# Tuning a nanobody against an N-acetyltransferase domain

The target is an N-acetyltransferase domain-containing protein, possibly just one domain of it.

Target sequence: MKFKVRVGNINDASSITRIYNQGIEDRIATLETRLRNEKDMTEWLTNREERYKVIVIEDDDNIIYGWASINVFNSRCCYSGVGDISIYIGREHRGKGVGKILLNALLHVAKEQDFHKLVLSTFDFNKVGHKLYKALGFREVGTYMEQGILDGKFVNITVMEKLL

Starting nanobody, numbered sequentially along the chain: EVQLVESGGGLVQAGGSLRLSCAASGFFLHAMRKYWYRQAPGKEREWVAAISSKGNTEYADSVKGRFTISRDNSKNTVYLQMNSLKPEDTAVYYCNVKFQYRPEDTEEYWGQGTQVTVSS

Here is the predicted structure of the unmutated complex.
């Protein structure tokens, strides 16, 4: 199977929404518990500056397997060189090396867009994510104990970073 | 420190023109969706115009064809050119910016407002 990574566009909104909602349902990537509709995700996609790319990974049949984004880390100008990243892989496509291909592509896009550093936050219990990020050279900065609430329970949040 | 500061309001005769400015400091305005709102005495605040981070513009029906929203990213400023002003355009005009990090995260800022008074 051959994968292609490309910049996502408005026509990908349905697939991006579905995959994001799978991440919400599976409690693996976000503290958000409310599912998003395609309209909200379309607005999110269209309101982004070009520098803050959303990319998708698709197979030869143009089936979207996952998506990733570079987000503003902090709106203050002094942080403009730092990007916050998100990565989501469709439920049926997880654990198959797709995330590594997508994250590696995101690193290249980030360099092209003049970011010098990427950061991310992930659940402490998300061991698959931790392995993926470490494999691509992210280091663990630390873990905030009981930082968030998910389904009425405190969760630990691990912060990771990579200099580009 | 984040600030939005509106300017350019004043008293103008019906049919006249004004240009409002909203200068931001501490933020990348170009990464945000930018809005103008207005609030007339005794009325609820209403949306007037929007410009997206990509430059796409939208207008309320009541101002379409008369008002133009624009931006200068190098000056971190958004503008509202108001032509053919009517007494019903009298209001305090507010600059508003909204910013989404991730799909679930939104940050919003408002200016203090600038008074526009259109005399008949």
């Amino acid at each position: 199977m051959k994968f292609k990574v490309r910049v996502g566009n408005i026509n990908d909104a349905s697939s991006i929404t579905r995959i994001y909602n799978q991440g919400i349902e599976d409690r693996i990537a976000t503290l958000e518990t409310r599912l998003r509709n395609e309209k909200d995700m379309t607005e999110w996609l269209t309101n982004r500056e070009e520098r803050y790319k959303v990319i998708v990974i698709e197979d030869d049949d143009n089936i979207i397997y996952g998506w990733a984004s570079i987000n503003v880390f902090n709106s203050r100008c002094c942080y403009s060189g730092v990007g916050d990243i998100s990565i989501y892989i469709g439920r049926e496509h997880r654990g198959k090396g797709v995330g590594k291909i997508l994250l590696n592509a995101l690193l290249h896009v980030a360099k092209e867009q003049d970011f010098h550093k990427l950061v991310l936050s992930t659940f402490d219990f998300n061991k698959v994510g931790h392995k993926l990020y470490k494999a691509l050279g992210f280091r663990e900065v630390g873990t905030y104990m009981e930082q968030g609430i998910l389904d009425g329970k405190f969760v630990n949040i691990t912060v990771m970073e990579k200099l580009l | 420190e984040v600030q939005l500061v509106e300017s350019g309001g004043g008293l103008v005769q019906a049919g006249g023109s004004l240009r409002l400015s909203c200068a931001a400091s501490g933020f990348f305005l170009h990464a945000m969706r930018k809005y103008w709102y207005r609030q007339a005495p005794g009325k609820e605040r209403e949306w007037v115009a929007a410009i997206s981070s990509k430059g796409n513009t939208e207008y309320a029906d009541s101002v379409k064809g008369r008002f133009t929203i624009s931006r200068d990213n190098s000056k971190n400023t958004v503008y509202l050119q108001m032509n053919s002003l009517k007494p019903e355009d009298t209001a305090v005009y507010y600059c508003n910016v909204k910013f989404q990090y991730r799909p679930e995260d939104t940050e919003e800022y408002w200016g203090q407002g600038t008074q526009v008074t259109v005399s008949s």

All structures and binding effects here, however plausible, were computed rather than measured.

## 1. Position 99

Methionine in place of the binder's Phe99 left predicted binding unchanged. Phenylalanine lay against the target's Val72 and Ser75, while methionine reached only Ser75, suggesting that the Val72 contact was dispensable here. The starting design stayed.

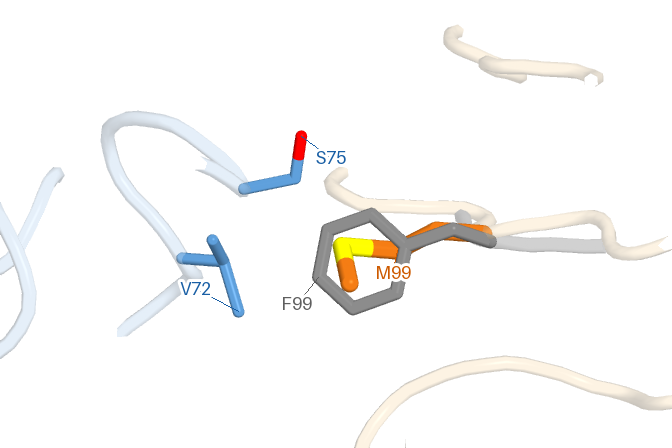
Methionine in place of Phe99 near Val72 and Ser75, with the old side chain gray, the new one orange and target residues blue. Only one of the repeated predictions is pictured each time, with dashes for its possible hydrogen bonds; the text follows the consensus of the predictions, so the two can differ.

## 2. Positions 33 and 102

Tyrosine in place of Arg33, with isoleucine in place of Arg102, was expected to hurt. Arg33 had rested on the target's Asn47, and Arg102 had formed a salt bridge with its Asp84. The variant could not be placed reliably. Isoleucine cannot pair with an acid, a possible cause, though neither swap was isolated.

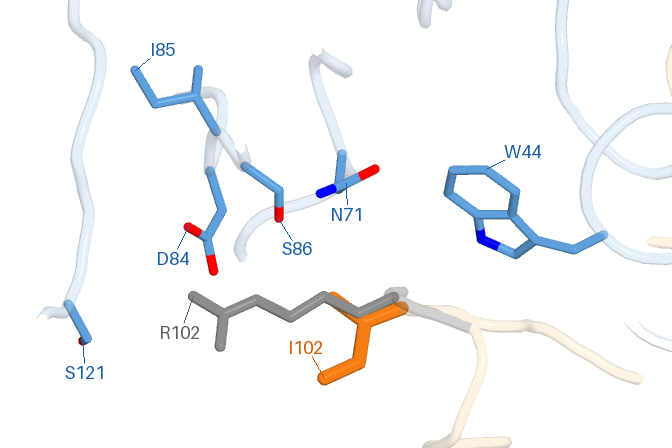
Isoleucine in place of Arg102, with target Trp44, Asn71 and Asp84.

## 3. Positions 30, 56 and 104

With glycine in place of His30, threonine in place of Asn56 and aspartate in place of Glu104, predicted binding held level. Positions 30 and 56 made no lasting contact before or after. The shorter Asp104 kept the hydrogen bond to target Thr30, lost the one to Tyr20 and sat near the similarly charged Glu32. None was kept.

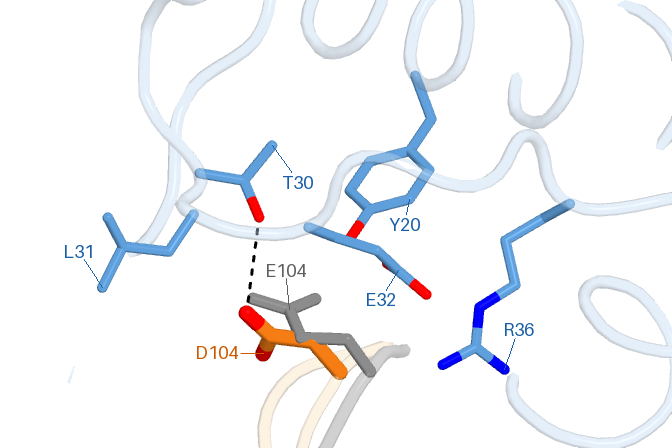
Aspartate in place of Glu104, beside target Tyr20, Thr30 and Glu32.

## 4. Positions 31, 53 and 103

Leucine in place of Ala31, aspartate in place of Ser53 and arginine in place of Pro103 together reduced predicted binding. No dependable pose emerged. Ala31 had grazed target Glu49 and Ser53 had leaned on it, while Pro103 nestled against target Tyr20, Met41 and Trp44. An acid beside Glu49, or a charge in that greasy patch, could be responsible.

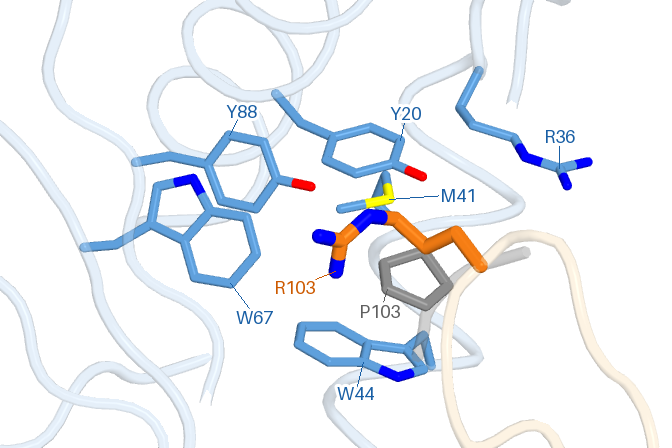
Arginine in place of Pro103, overlaid on the earlier pose, with target Tyr20, Met41 and Trp44.

## 5. Position 107

Leucine in place of Glu107 made no difference to predicted binding and was dropped. The glutamate only brushed target Ser75, and leucine found no regular partner, as might be expected at the rim of an interface.

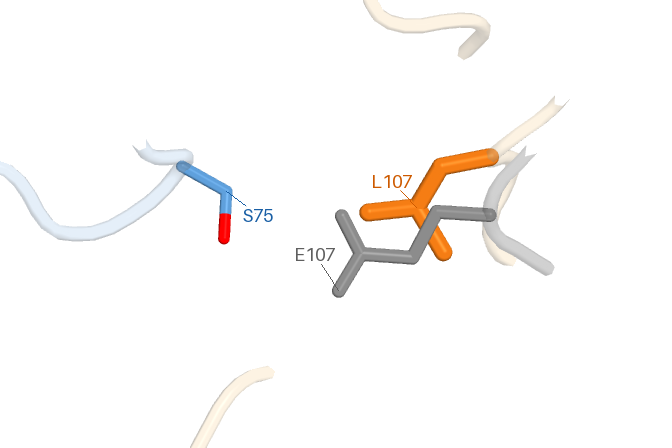
Leucine in place of Glu107, near target Ser75.

## 6. Position 33

Leucine in place of Arg33 was expected neither to help nor to hurt. Both side chains lay against target Asn47, so the positive charge apparently added little in this design. Arginine stayed.

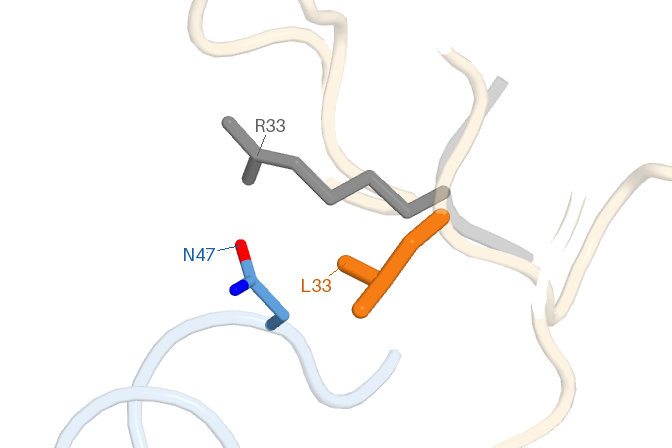
Leucine in place of Arg33, beside target Asn47.

## 7. Positions 53 and 54

Aspartate in place of Ser53, plus threonine in place of Lys54, lowered predicted binding. The variant's position on the target was uncertain. Lys54 had made no stable contact, but Ser53 had touched target Glu49. Adding an acid and removing a base nearby may have caused repulsion.

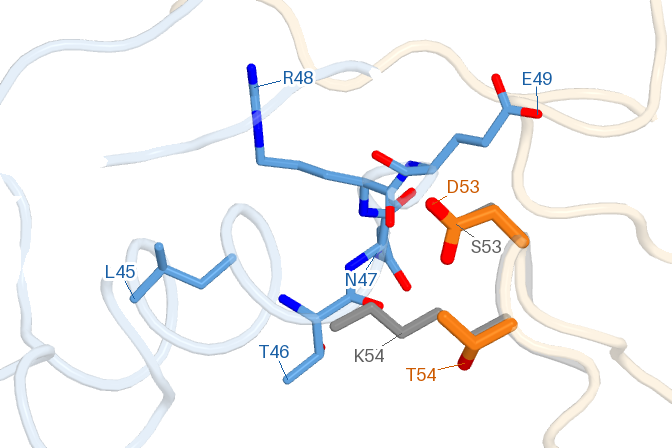
Aspartate in place of Ser53 and threonine in place of Lys54, overlaid on the earlier pose, with target Asn47, Arg48 and Glu49.

## 8. Positions 33 and 101

Serine in place of Arg33 and glycine in place of Tyr101 improved predicted binding. Position 33 traded packing on target Asn47 for a hydrogen bond to Glu49. Gly101 kept the backbone hydrogen bonds to target Trp44 and Arg48 but gave up Val72. The binder's Gln100 now touched that valine and bonded to the Glu49 backbone, so removing the ring may have let the CDR3 loop settle differently. Credit could not be divided here, and this became the best design so far.

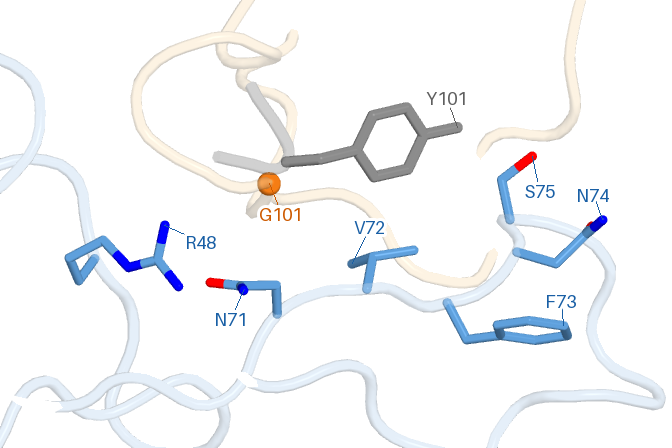
Glycine in place of Tyr101, with target Arg48, Val72 and Ser75.

## 9. Position 104

Aspartate in place of Glu104, this time alone, was expected to help and was carried forward. Again the hydrogen bond to target Thr30 survived and the one to Tyr20 went. Both acids sat close to target Glu32, and the binder's Lys54 now approached another positive charge, target Arg51. These contacts do not explain the gain. The level result in variant 3 may reflect its different background or companion swaps.

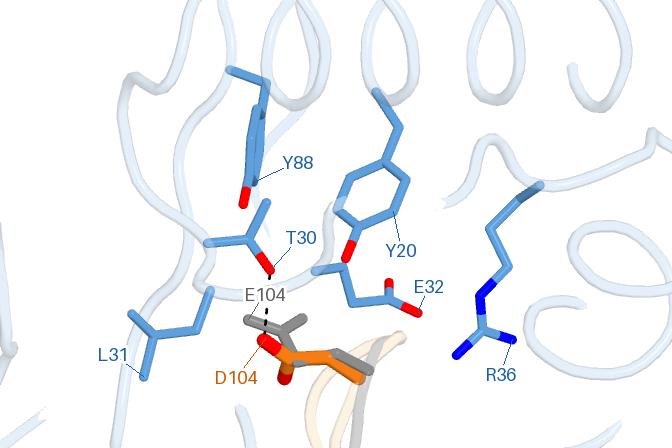
Aspartate in place of Glu104, with target Tyr20, Thr30, Glu32 and Arg36.

## 10. Positions 28, 99 and 102

Proline in place of Phe28, leucine in place of Phe99 and glycine in place of Arg102 sharply reduced predicted binding. No trustworthy pose remained. Phe28 had covered target Ser75 and Arg76, Phe99 had touched Val72, and Arg102 had lain along Asn71 while pairing with Asp84. As in variant 2, losing the salt bridge is a suspect, but both rings went too.

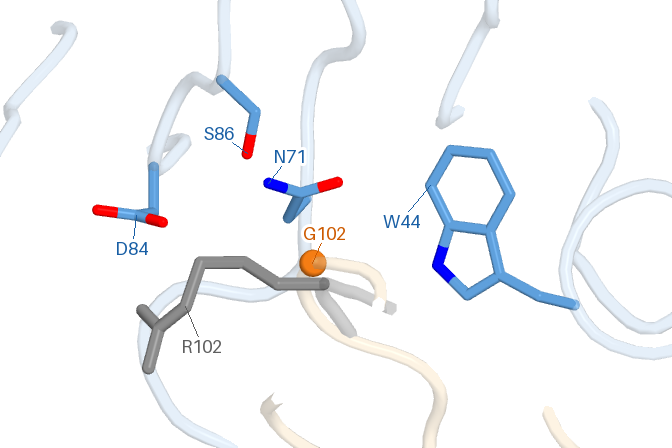
Glycine in place of Arg102, with target Trp44, Asn71 and Asp84.

## 11. Positions 53, 98 and 103

Tyrosine in place of Ser53, arginine in place of Lys98 and aspartate in place of Pro103 were expected to hurt badly. The variant had no reliable placement. Ser53 had hydrogen-bonded to target Glu49, and Lys98 to Asn47. Pro103 had fitted among target Tyr20, Met41, Trp44 and Trp67. Both charges tried there accompanied losses, consistent with a preference for a compact, nonpolar residue, though neither was tested alone.

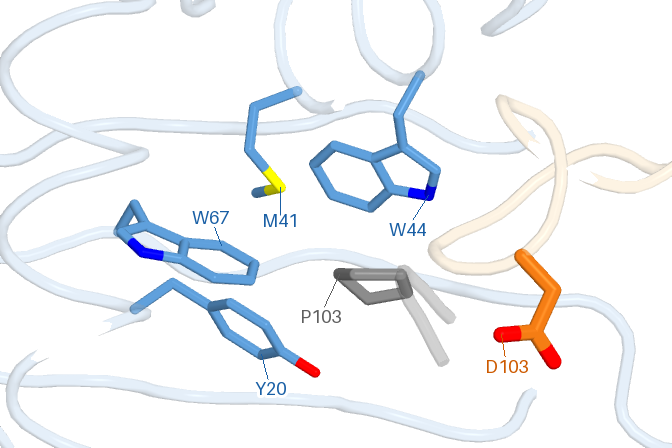
Aspartate in place of Pro103, overlaid on the earlier pose, with target Tyr20, Met41, Trp44 and Trp67.

## 12. Positions 31, 32 and 33

With tyrosine in place of Ala31, glutamine in place of Met32 and arginine in place of Ser33, predicted binding improved. Ala31 had touched target Val72 and Ser75, whereas Tyr31 lay against Arg51. Position 32 remained marginal. Arg33 replaced serine's hydrogen bond to target Glu49 with a salt bridge. The CDR1 loop seems to have shifted, as the binder's Gly26 and Phe28 regained target Cys77. No single swap can take the credit, and all three entered the best design so far.

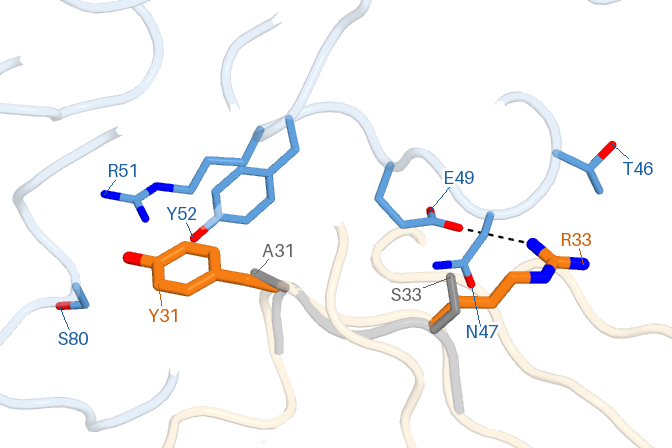
Tyrosine in place of Ala31 and arginine in place of Ser33, with the old binder overlaid on the new pose, near target Glu49 and Arg51.

## 13. Positions 28, 35 and 54

Tyrosine in place of Phe28, leucine in place of Tyr35 and methionine in place of Lys54 left predicted binding about the same. Either ring at 28 packed against target Cys77 and Ser80. Leu35 lost the hydrogen bond to target Asn47, and Met54 touched Glu50 without lysine's salt bridge. Those polar contacts therefore seemed nonessential. The swaps were set aside.

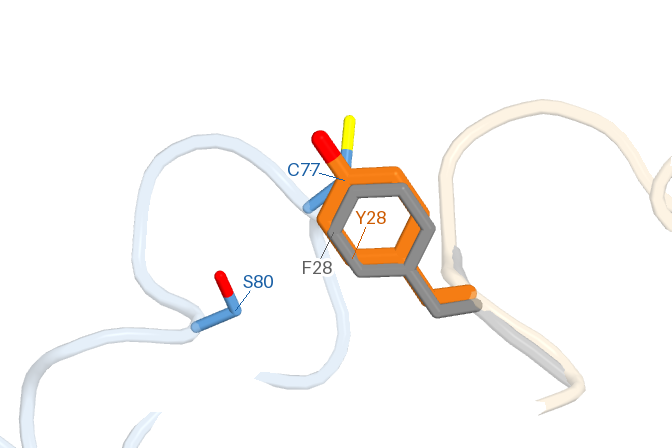
Tyrosine in place of Phe28, beside target Cys77 and Ser80.

## 14. Position 101

Tyrosine in place of Gly101 cut predicted binding steeply, so glycine stayed. Tyrosine kept the backbone bonds to target Trp44 and Arg48 and added packing on Val72, while the binder's Lys98 lost its backbone bond to Asn47. The contacts hardly account for so large a drop. Glycine may allow a loop shape that a bulky residue strains. This lone swap suggests glycine contributed to the gain in variant 8.

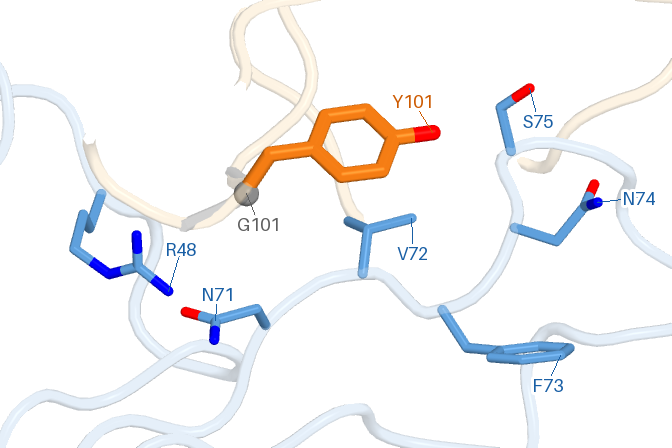
Tyrosine in place of Gly101, with target Arg48, Val72 and Ser75.

## 15. Positions 27, 53 and 101

Arginine in place of Phe27, tyrosine in place of Ser53 and tyrosine in place of Gly101 greatly reduced predicted binding. Position 27, previously marginal, took over Gly26's backbone bond to target Cys77. Tyr53 lost serine's side-chain hydrogen bond to target Glu49. Tyr101 reached target Val72, Phe73 and Ser75 but lost the Arg48 bond. Given variant 14, Tyr101 alone could explain the loss.

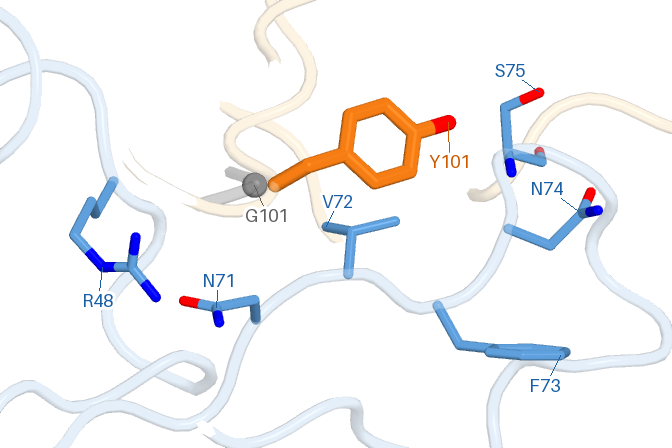
Tyrosine in place of Gly101, among target Arg48, Val72, Phe73 and Ser75.

## What the predictions favor

Variant 12 was the best overall, with predicted binding far above the start and a moderately confident interface. It differed from the start at Tyr31, Gln32, Gly101 and Asp104.

Final sequence: EVQLVESGGGLVQAGGSLRLSCAASGFFLHYQRKYWYRQAPGKEREWVAAISSKGNTEYADSVKGRFTISRDNSKNTVYLQMNSLKPEDTAVYYCNVKFQGRPDDTEEYWGQGTQVTVSS

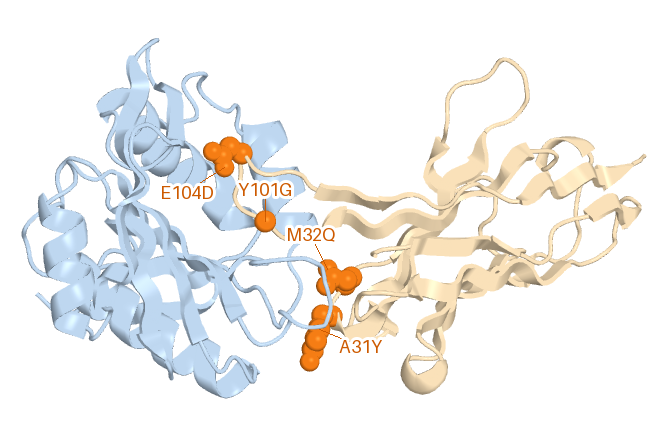
The final complex, with the target pale blue, the binder pale orange and side chains that differ from the start as orange spheres.

CDR3 carried the core of the modelled interface. The predictions most clearly favor glycine at binder position 101, its backbone bonded to target Trp44 and Arg48, and the shorter acid at 104, beside target Thr30. Binder Gln100 lay along target Asn47 to Glu49. On evidence from combined swaps only, they also favor a positive residue at 102 for target Asp84 and proline at 103 for the patch around target Trp44.

Around that core, they favor a ring at binder position 28 against target Cys77, tyrosine at 31 against Arg51, and arginine at 33 and a small hydrogen-bond donor at 53 facing Glu49, though none of these was shown to help alone. Positions 35, 54, 99 and 107 tolerated the hydrophobic swaps in variants 1, 5 and 13.

Above all, the predictions argue against tyrosine at 101, despite its extra packing. More tentatively, they argue against charge at 103, removing the base at 102, and an acid or large ring at 53.